A tryptophan in a loop is the landmark of our site, on a DUF6922 domain-containing protein. All three CDRs of the starting nanobody gathered around its ring.

Here is the target: MKTNHTIQDLSPHLFWDVDFATLSFEKSKDQIIYKVLEFGLMKDWNIIKDVYGLETIKNISLELRSLDVVTLAFLSNLFQIDKSNFRCYKLRQSNPSFWNY

And here is the starting binder: EVQLLESGGGEVQPGGSLRLSCAASGFTVSSSIMSWYRQAPGKQREWVSTITSSGRIFYAESVKGRFTISRDNAKNTLYLQMSSLRAEDTAVYYCAKFVPIDGDNPYEYERYWGQGTLVTVKP

Predicted structure:
């Protein structure tokens, strides 16, 4: 809906590998969603829900190559989509590593 | 092969201190993105601190000022110095290494976990 969020409202630890000045919600959508899903705090999740909406988050999350098992379970339950429909799940089955947990 | 072994956990009184260690093999800690996480009974695993390959350091707000992440290149070991411990710091603490997945999408990472070390802060 209405959002007053800026990039600086997101937790700085999410973007250890990039300069904040290069990020925008529009141009960096995939990266922001990934970082928040995997490393974000509750406040960060609320920000991306407000900015992007659940439909966008769902569509992006289905195509991410790696999601922790807990994150995947959360998304699967939230969106009521079987884990086997997520790209990260399919990739993990072709290269199973217990250390990813 | 990547291996992470946490140690240094134990029982401590409120206000006490502990230093956790994460001995690494199969890679170089100083050139890696390394993190500490913790999981309290009945709760989700939560992020505690990160040190990047370039030496940038981040802390969760709940531990800022009380915990210090560091590394020793000679020993290939990551540390978490914990002070002013509180009952809510009771958890199994895990060391994690971030490994980039894809050069086309350099922002995606796998996380490799250790087995954890238990820290109990007595009430």

The structures were computed, not measured, as was every verdict on whether a substitution strengthened binding, weakened it or left it alone. Numbering runs sequentially along each chain, with no antibody scheme. Each mutant was made from the best design so far, which we'll call the parent.

## Mutant 1: E110Y

We begin in CDR3, where E110 hydrogen-bonded to target S66. With tyrosine there, the mutant came out about level in the prediction, and the parent stayed. The ring rested against target S66 and F98, so new packing may simply have offset the lost bond.

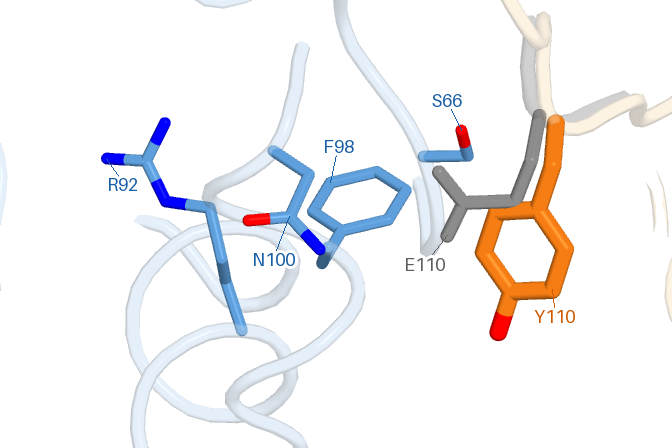
E110Y, with the old side chain gray, the new one orange, and target S66, R92, F98 and N100 blue. These views use one predicted model apiece and draw its polar contacts as dashes; a bond that most other predictions lack is treated as absent in the text.

## Mutant 2: F98L and I101Y

Two CDR3 residues changed together: F98, which lay against target W16 and F39, and I101, which touched target S66. The mutant was expected to be a weaker binder. It could not be placed reliably on the target, and we can't apportion the blame.

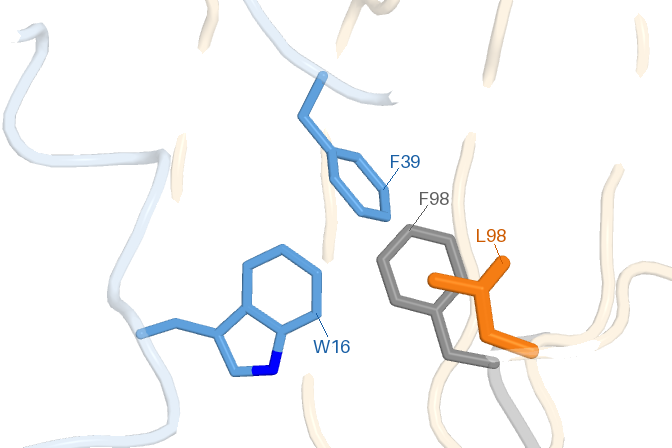
F98L beside target W16 and F39.

## Mutant 3: F98D

Now consider aspartate in place of that same binder ring against target W16 and F39. This came out far behind in the prediction. No dependable structure emerged, but a charge would plausibly be costly to bury beside two aromatic side chains.

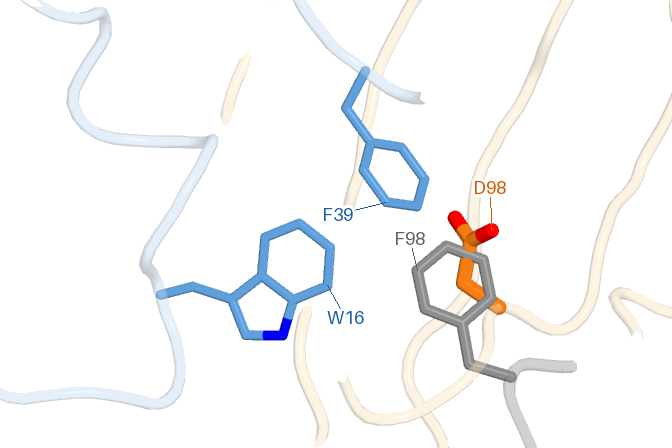
F98D beside target W16 and F39.

## Mutant 4: E110K

This substitution reversed the charge of binder E110, the hydrogen-bond partner of target S66. The mutant was expected to be a stronger binder and became the parent. K110 hydrogen-bonded to the backbone of target F98 and lay against target Y101. Meanwhile binder I101 moved from target S66 to W99, and binder Y109 gained packing with target D17 and K35. Lysine's reach and hydrogen-bond-donating tip probably helped engage the target's C-terminal end.

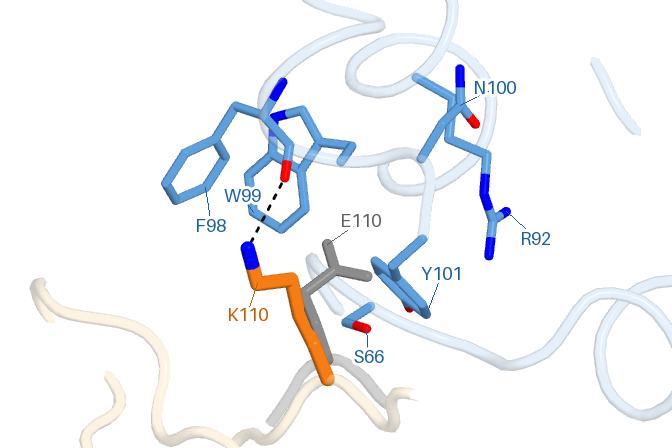
E110K among target S66, F98, W99 and Y101.

## Mutant 5: F98D

With K110 in place, aspartate again replaced the binder ring that met target W16 and F39. The prediction put it behind the parent. D98 touched only F39, and binder R111 lost its salt bridge to target E38. A new hydrogen bond from framework W113 to target D68 apparently could not compensate.

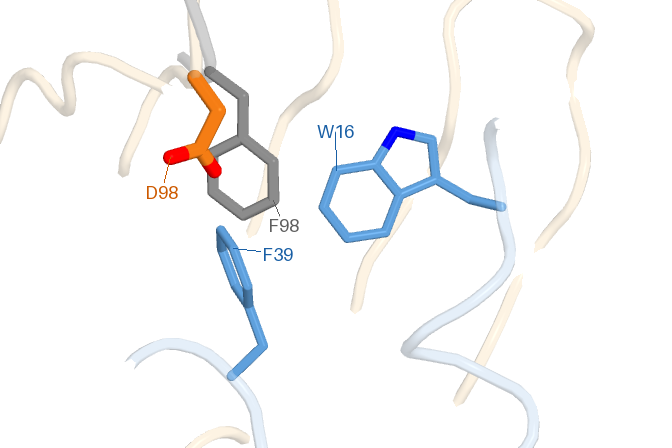
F98D in the K110 parent, with target W16 and F39.

## Mutant 6: R56I

Over in CDR2, R56 hydrogen-bonded to the backbone of target W16. Isoleucine there was expected to make a weaker binder. It found no lasting contact, presumably because it is shorter and its side chain cannot donate that bond.

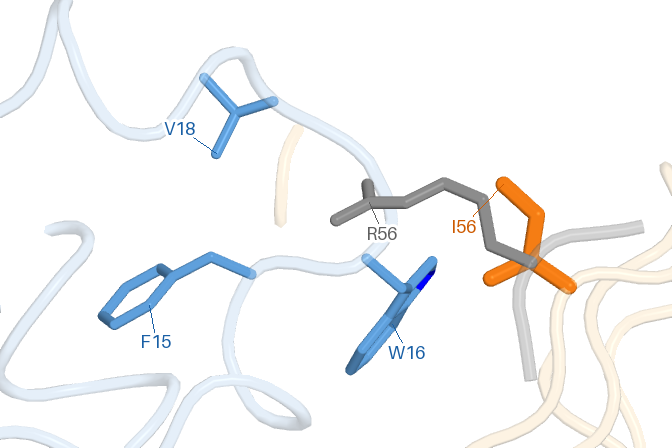
R56I near target F15, W16 and V18.

## Mutant 7: I101Y

Here tyrosine replaced binder I101, which packed against target R65 and W99 and bonded to R65 through its own backbone. The mutant fell far behind in the prediction. The ring met target R65 and S66 but not W99, and binder K110 lost its bond to target F98. The extra bulk may have loosened the hold on the target's C-terminal end.

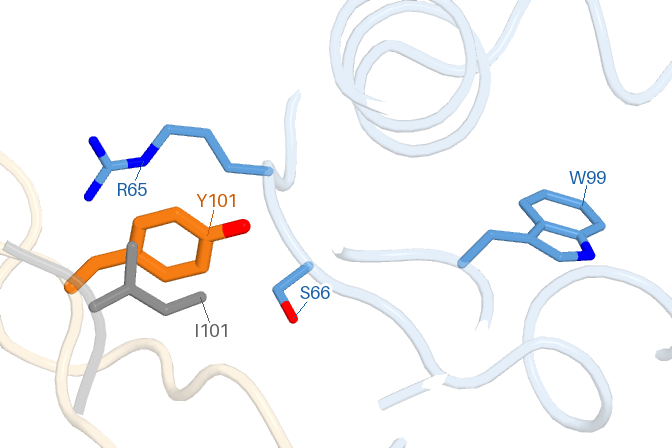
I101Y with target R65, S66 and W99.

## Mutant 8: Y107N and Y112R

Two CDR3 tyrosines were exchanged at once. Y107 had covered target D30, Q31 and Y34, while Y112 leaned on target Y101. The result was a predicted weaker binder. R112 kept its partner, but N107 only grazed target Y34 and K35, and the backbone of binder I101, D102 and N105 let go of target R65. I would suspect the missing ring at 107, though neither substitution was tested alone.

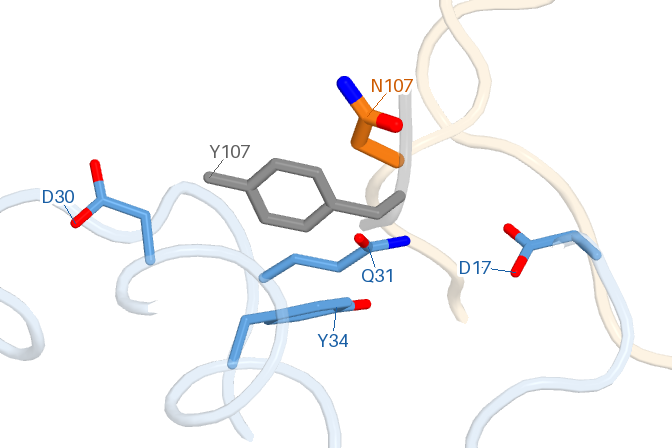
Y107N facing target D17, D30, Q31 and Y34.

## Mutant 9: I101M

What about methionine for binder I101, against target R65 and W99? It came out behind in the prediction. Like tyrosine, it touched target R65 and S66 and missed W99, which suggests that isoleucine's compact, branched shape mattered beyond being hydrophobic.

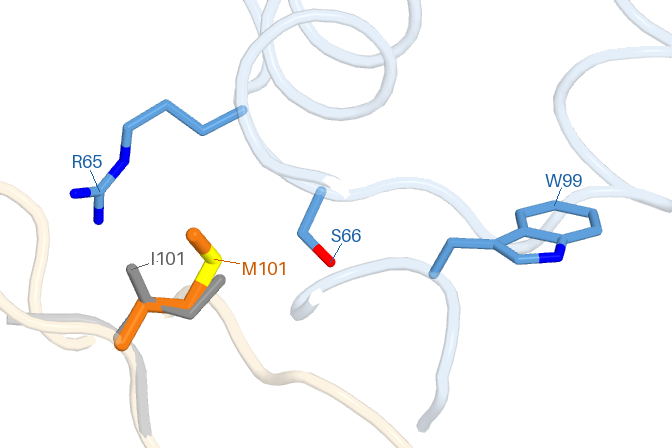
I101M with target R65, S66 and W99.

## Mutant 10: F98H and E108D

This pair altered binder F98, beside target W16 and F39, and E108 in CDR3. That glutamate packed against target Y34, L64 and R65, holding R65 by both a salt bridge and a hydrogen bond to its backbone. A much weaker binder was predicted, with no trustworthy arrangement of the complex. A more polar ring, a shorter acid or both could be responsible.

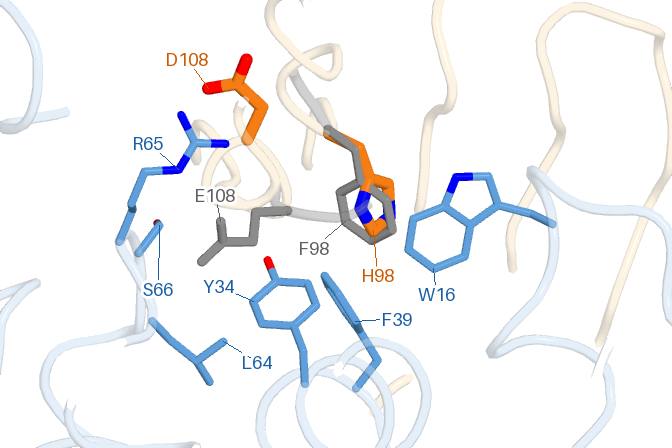
F98H and E108D laid onto the parent's pose, with target W16, Y34, F39 and R65.

## Mutant 11: E108W

Next, tryptophan alone replaced binder E108, the salt-bridge partner of target R65. This mutant landed far behind in the prediction. Its placement was too uncertain to read contacts from, but a bulky neutral ring could hardly reproduce that charge pairing.

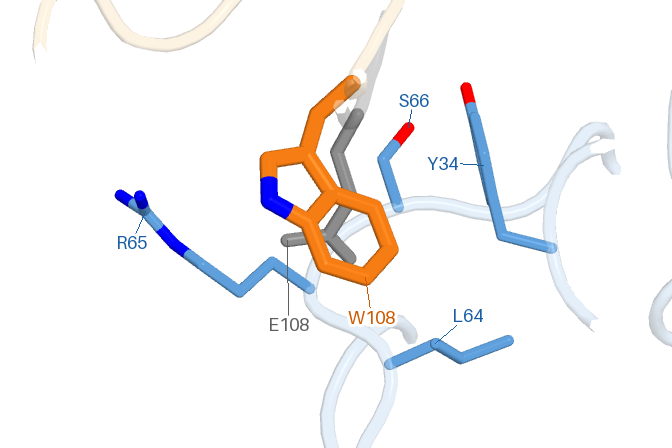
E108W near target Y34, L64, R65 and S66.

## Mutant 12: Y107H

Binder Y107, spread over target D30, Q31 and Y34, became histidine. The mutant was expected to be a far weaker binder. H107 kept target Q31 and hydrogen-bonded to target D17, but the nanobody shifted, and its I101 and E108 lost contacts with target R65. The larger tyrosine probably helped seat the whole loop.

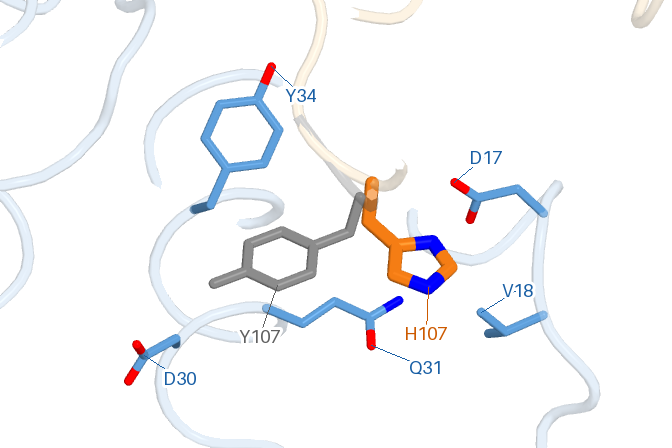
Y107H with target D17, D30, Q31 and Y34.

## Mutant 13: D104W

D104, in CDR3, only brushed target R65 and R87. Putting tryptophan there left the mutant behind in the prediction. W104 found no steady partner, and the loop's backbone bonds to target R65 disappeared, although binder D102 gained a salt bridge to it. Perhaps the aspartate supported the loop's shape.

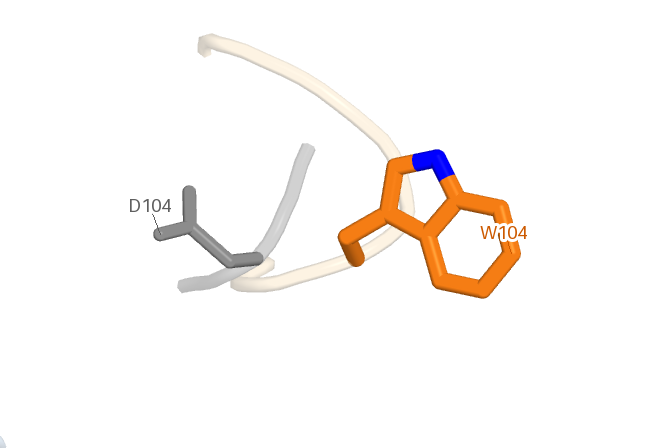
D104W, with the parent laid onto the new pose and no target residue near enough to draw.

## Mutant 14: F98Y

This substitution added a hydroxyl to binder F98, the ring against target W16 and F39. The mutant came out ahead in the prediction, so Y98 joined K110 in the parent. Tyrosine preserved the aromatic packing with the same partners, and the contacts don't explain the gain.

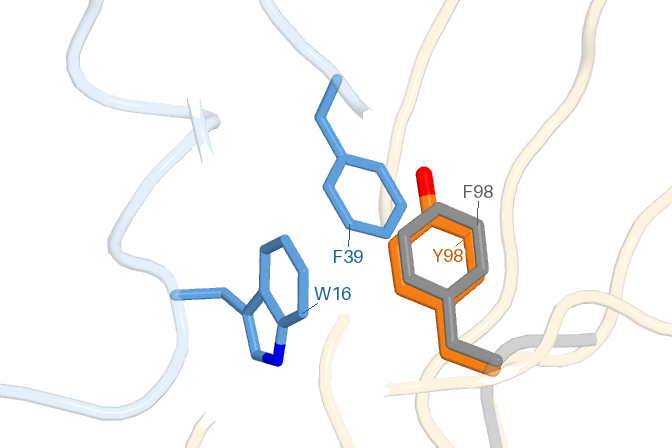
F98Y beside target W16 and F39.

## Mutant 15: E108F

Phenylalanine took the place of binder E108, which still lay against target Y34 and bonded to target R65. The expectation was a much weaker binder. F108 retained only Y34, and the backbone of binder I101 and D102 also released R65. D102 formed a salt bridge to R65, apparently a poor replacement for the glutamate's grip.

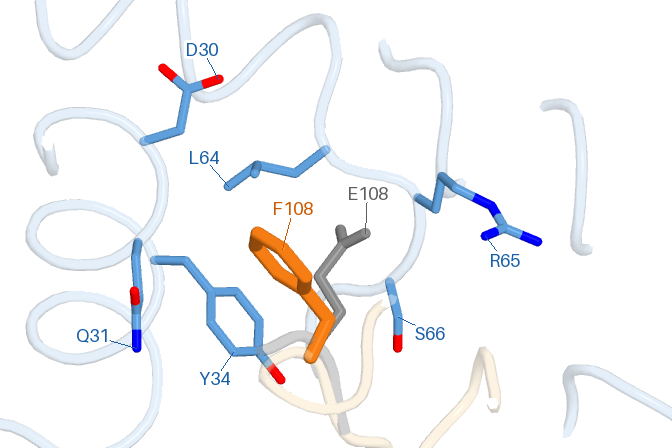
E108F among target Y34, L64, R65 and S66.

## Mutant 16: R111G

R111, in CDR3, formed a salt bridge with target E38, hydrogen-bonded to its backbone and rested on target F39. Cut back to glycine, it left the mutant far behind in the prediction. G111 merely skimmed target Y101, and binder R56 and F58 lost target W16. Removing this anchor seems to have unsettled CDR2 as well.

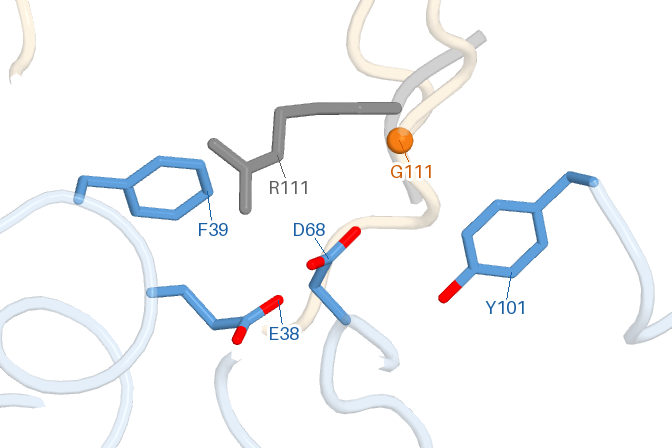
R111G with target E38, F39, D68 and Y101.

## Mutant 17: F58Y and P106D

These substitutions spanned two loops. In CDR2, F58 packed against target P12, H13 and W16, while in CDR3, P106 scarcely reached target D17. Together they were expected to give a stronger binder, and both were kept. Y58 retained target P12 and H13, and D106 had no stable contact. That offers no clear explanation, and neither substitution can claim the credit alone.

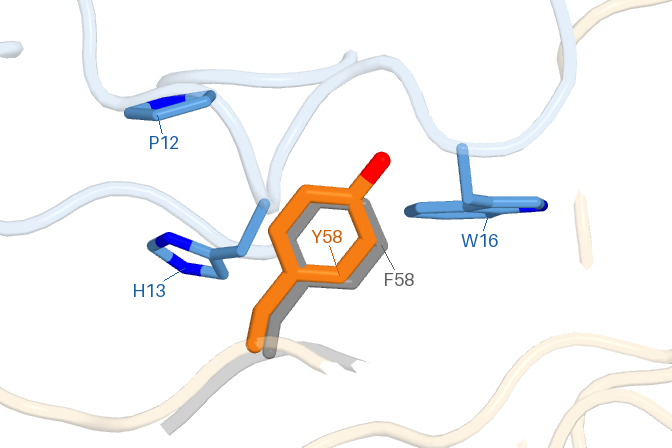
F58Y beside target P12, H13 and W16.

## What the predictions favor

The best design carried F58Y, F98Y, P106D and E110K. It was expected to be a far stronger binder than the start, and its interface was modelled with confidence.

Here is its sequence: EVQLLESGGGEVQPGGSLRLSCAASGFTVSSSIMSWYRQAPGKQREWVSTITSSGRIYYAESVKGRFTISRDNAKNTLYLQMSSLRAEDTAVYYCAKYVPIDGDNDYEYKRYWGQGTLVTVKP

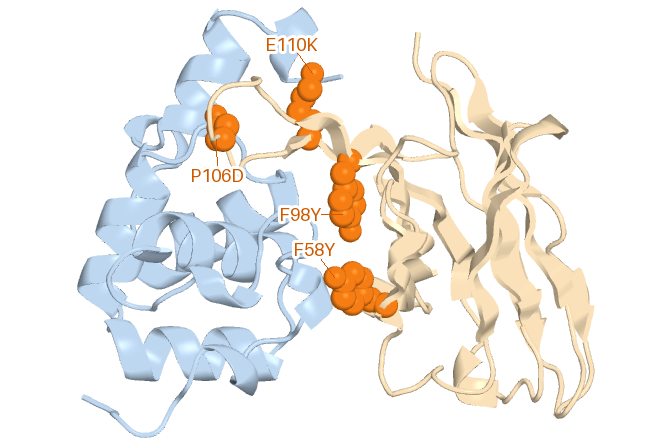
The final complex, with the target pale blue, the binder pale orange and the substituted side chains as orange spheres.

So what does this target want? The predictions favor aromatic rings on the binder: tyrosine at 98 against target W16 and F39, tyrosine at 107 over target D30, Q31 and Y34, and a ring at 58 beside target P12 and H13. Binder I33, W47 and Y109 also lined the site, but were never varied.

Around those rings, they favor long, charged side chains: glutamate at binder 108 for target R65, arginine at 111 for target E38, and lysine at 110 for the backbone of target F98. Isoleucine suited binder 101, next to target W99. Binder R56 and D104 were also preferable to the replacements tried, though neither was a steady contact in the final model.

And they argue against aspartate at binder 98, rings at 108, tyrosine or methionine at 101, and trimming the side chains at 107 or 111.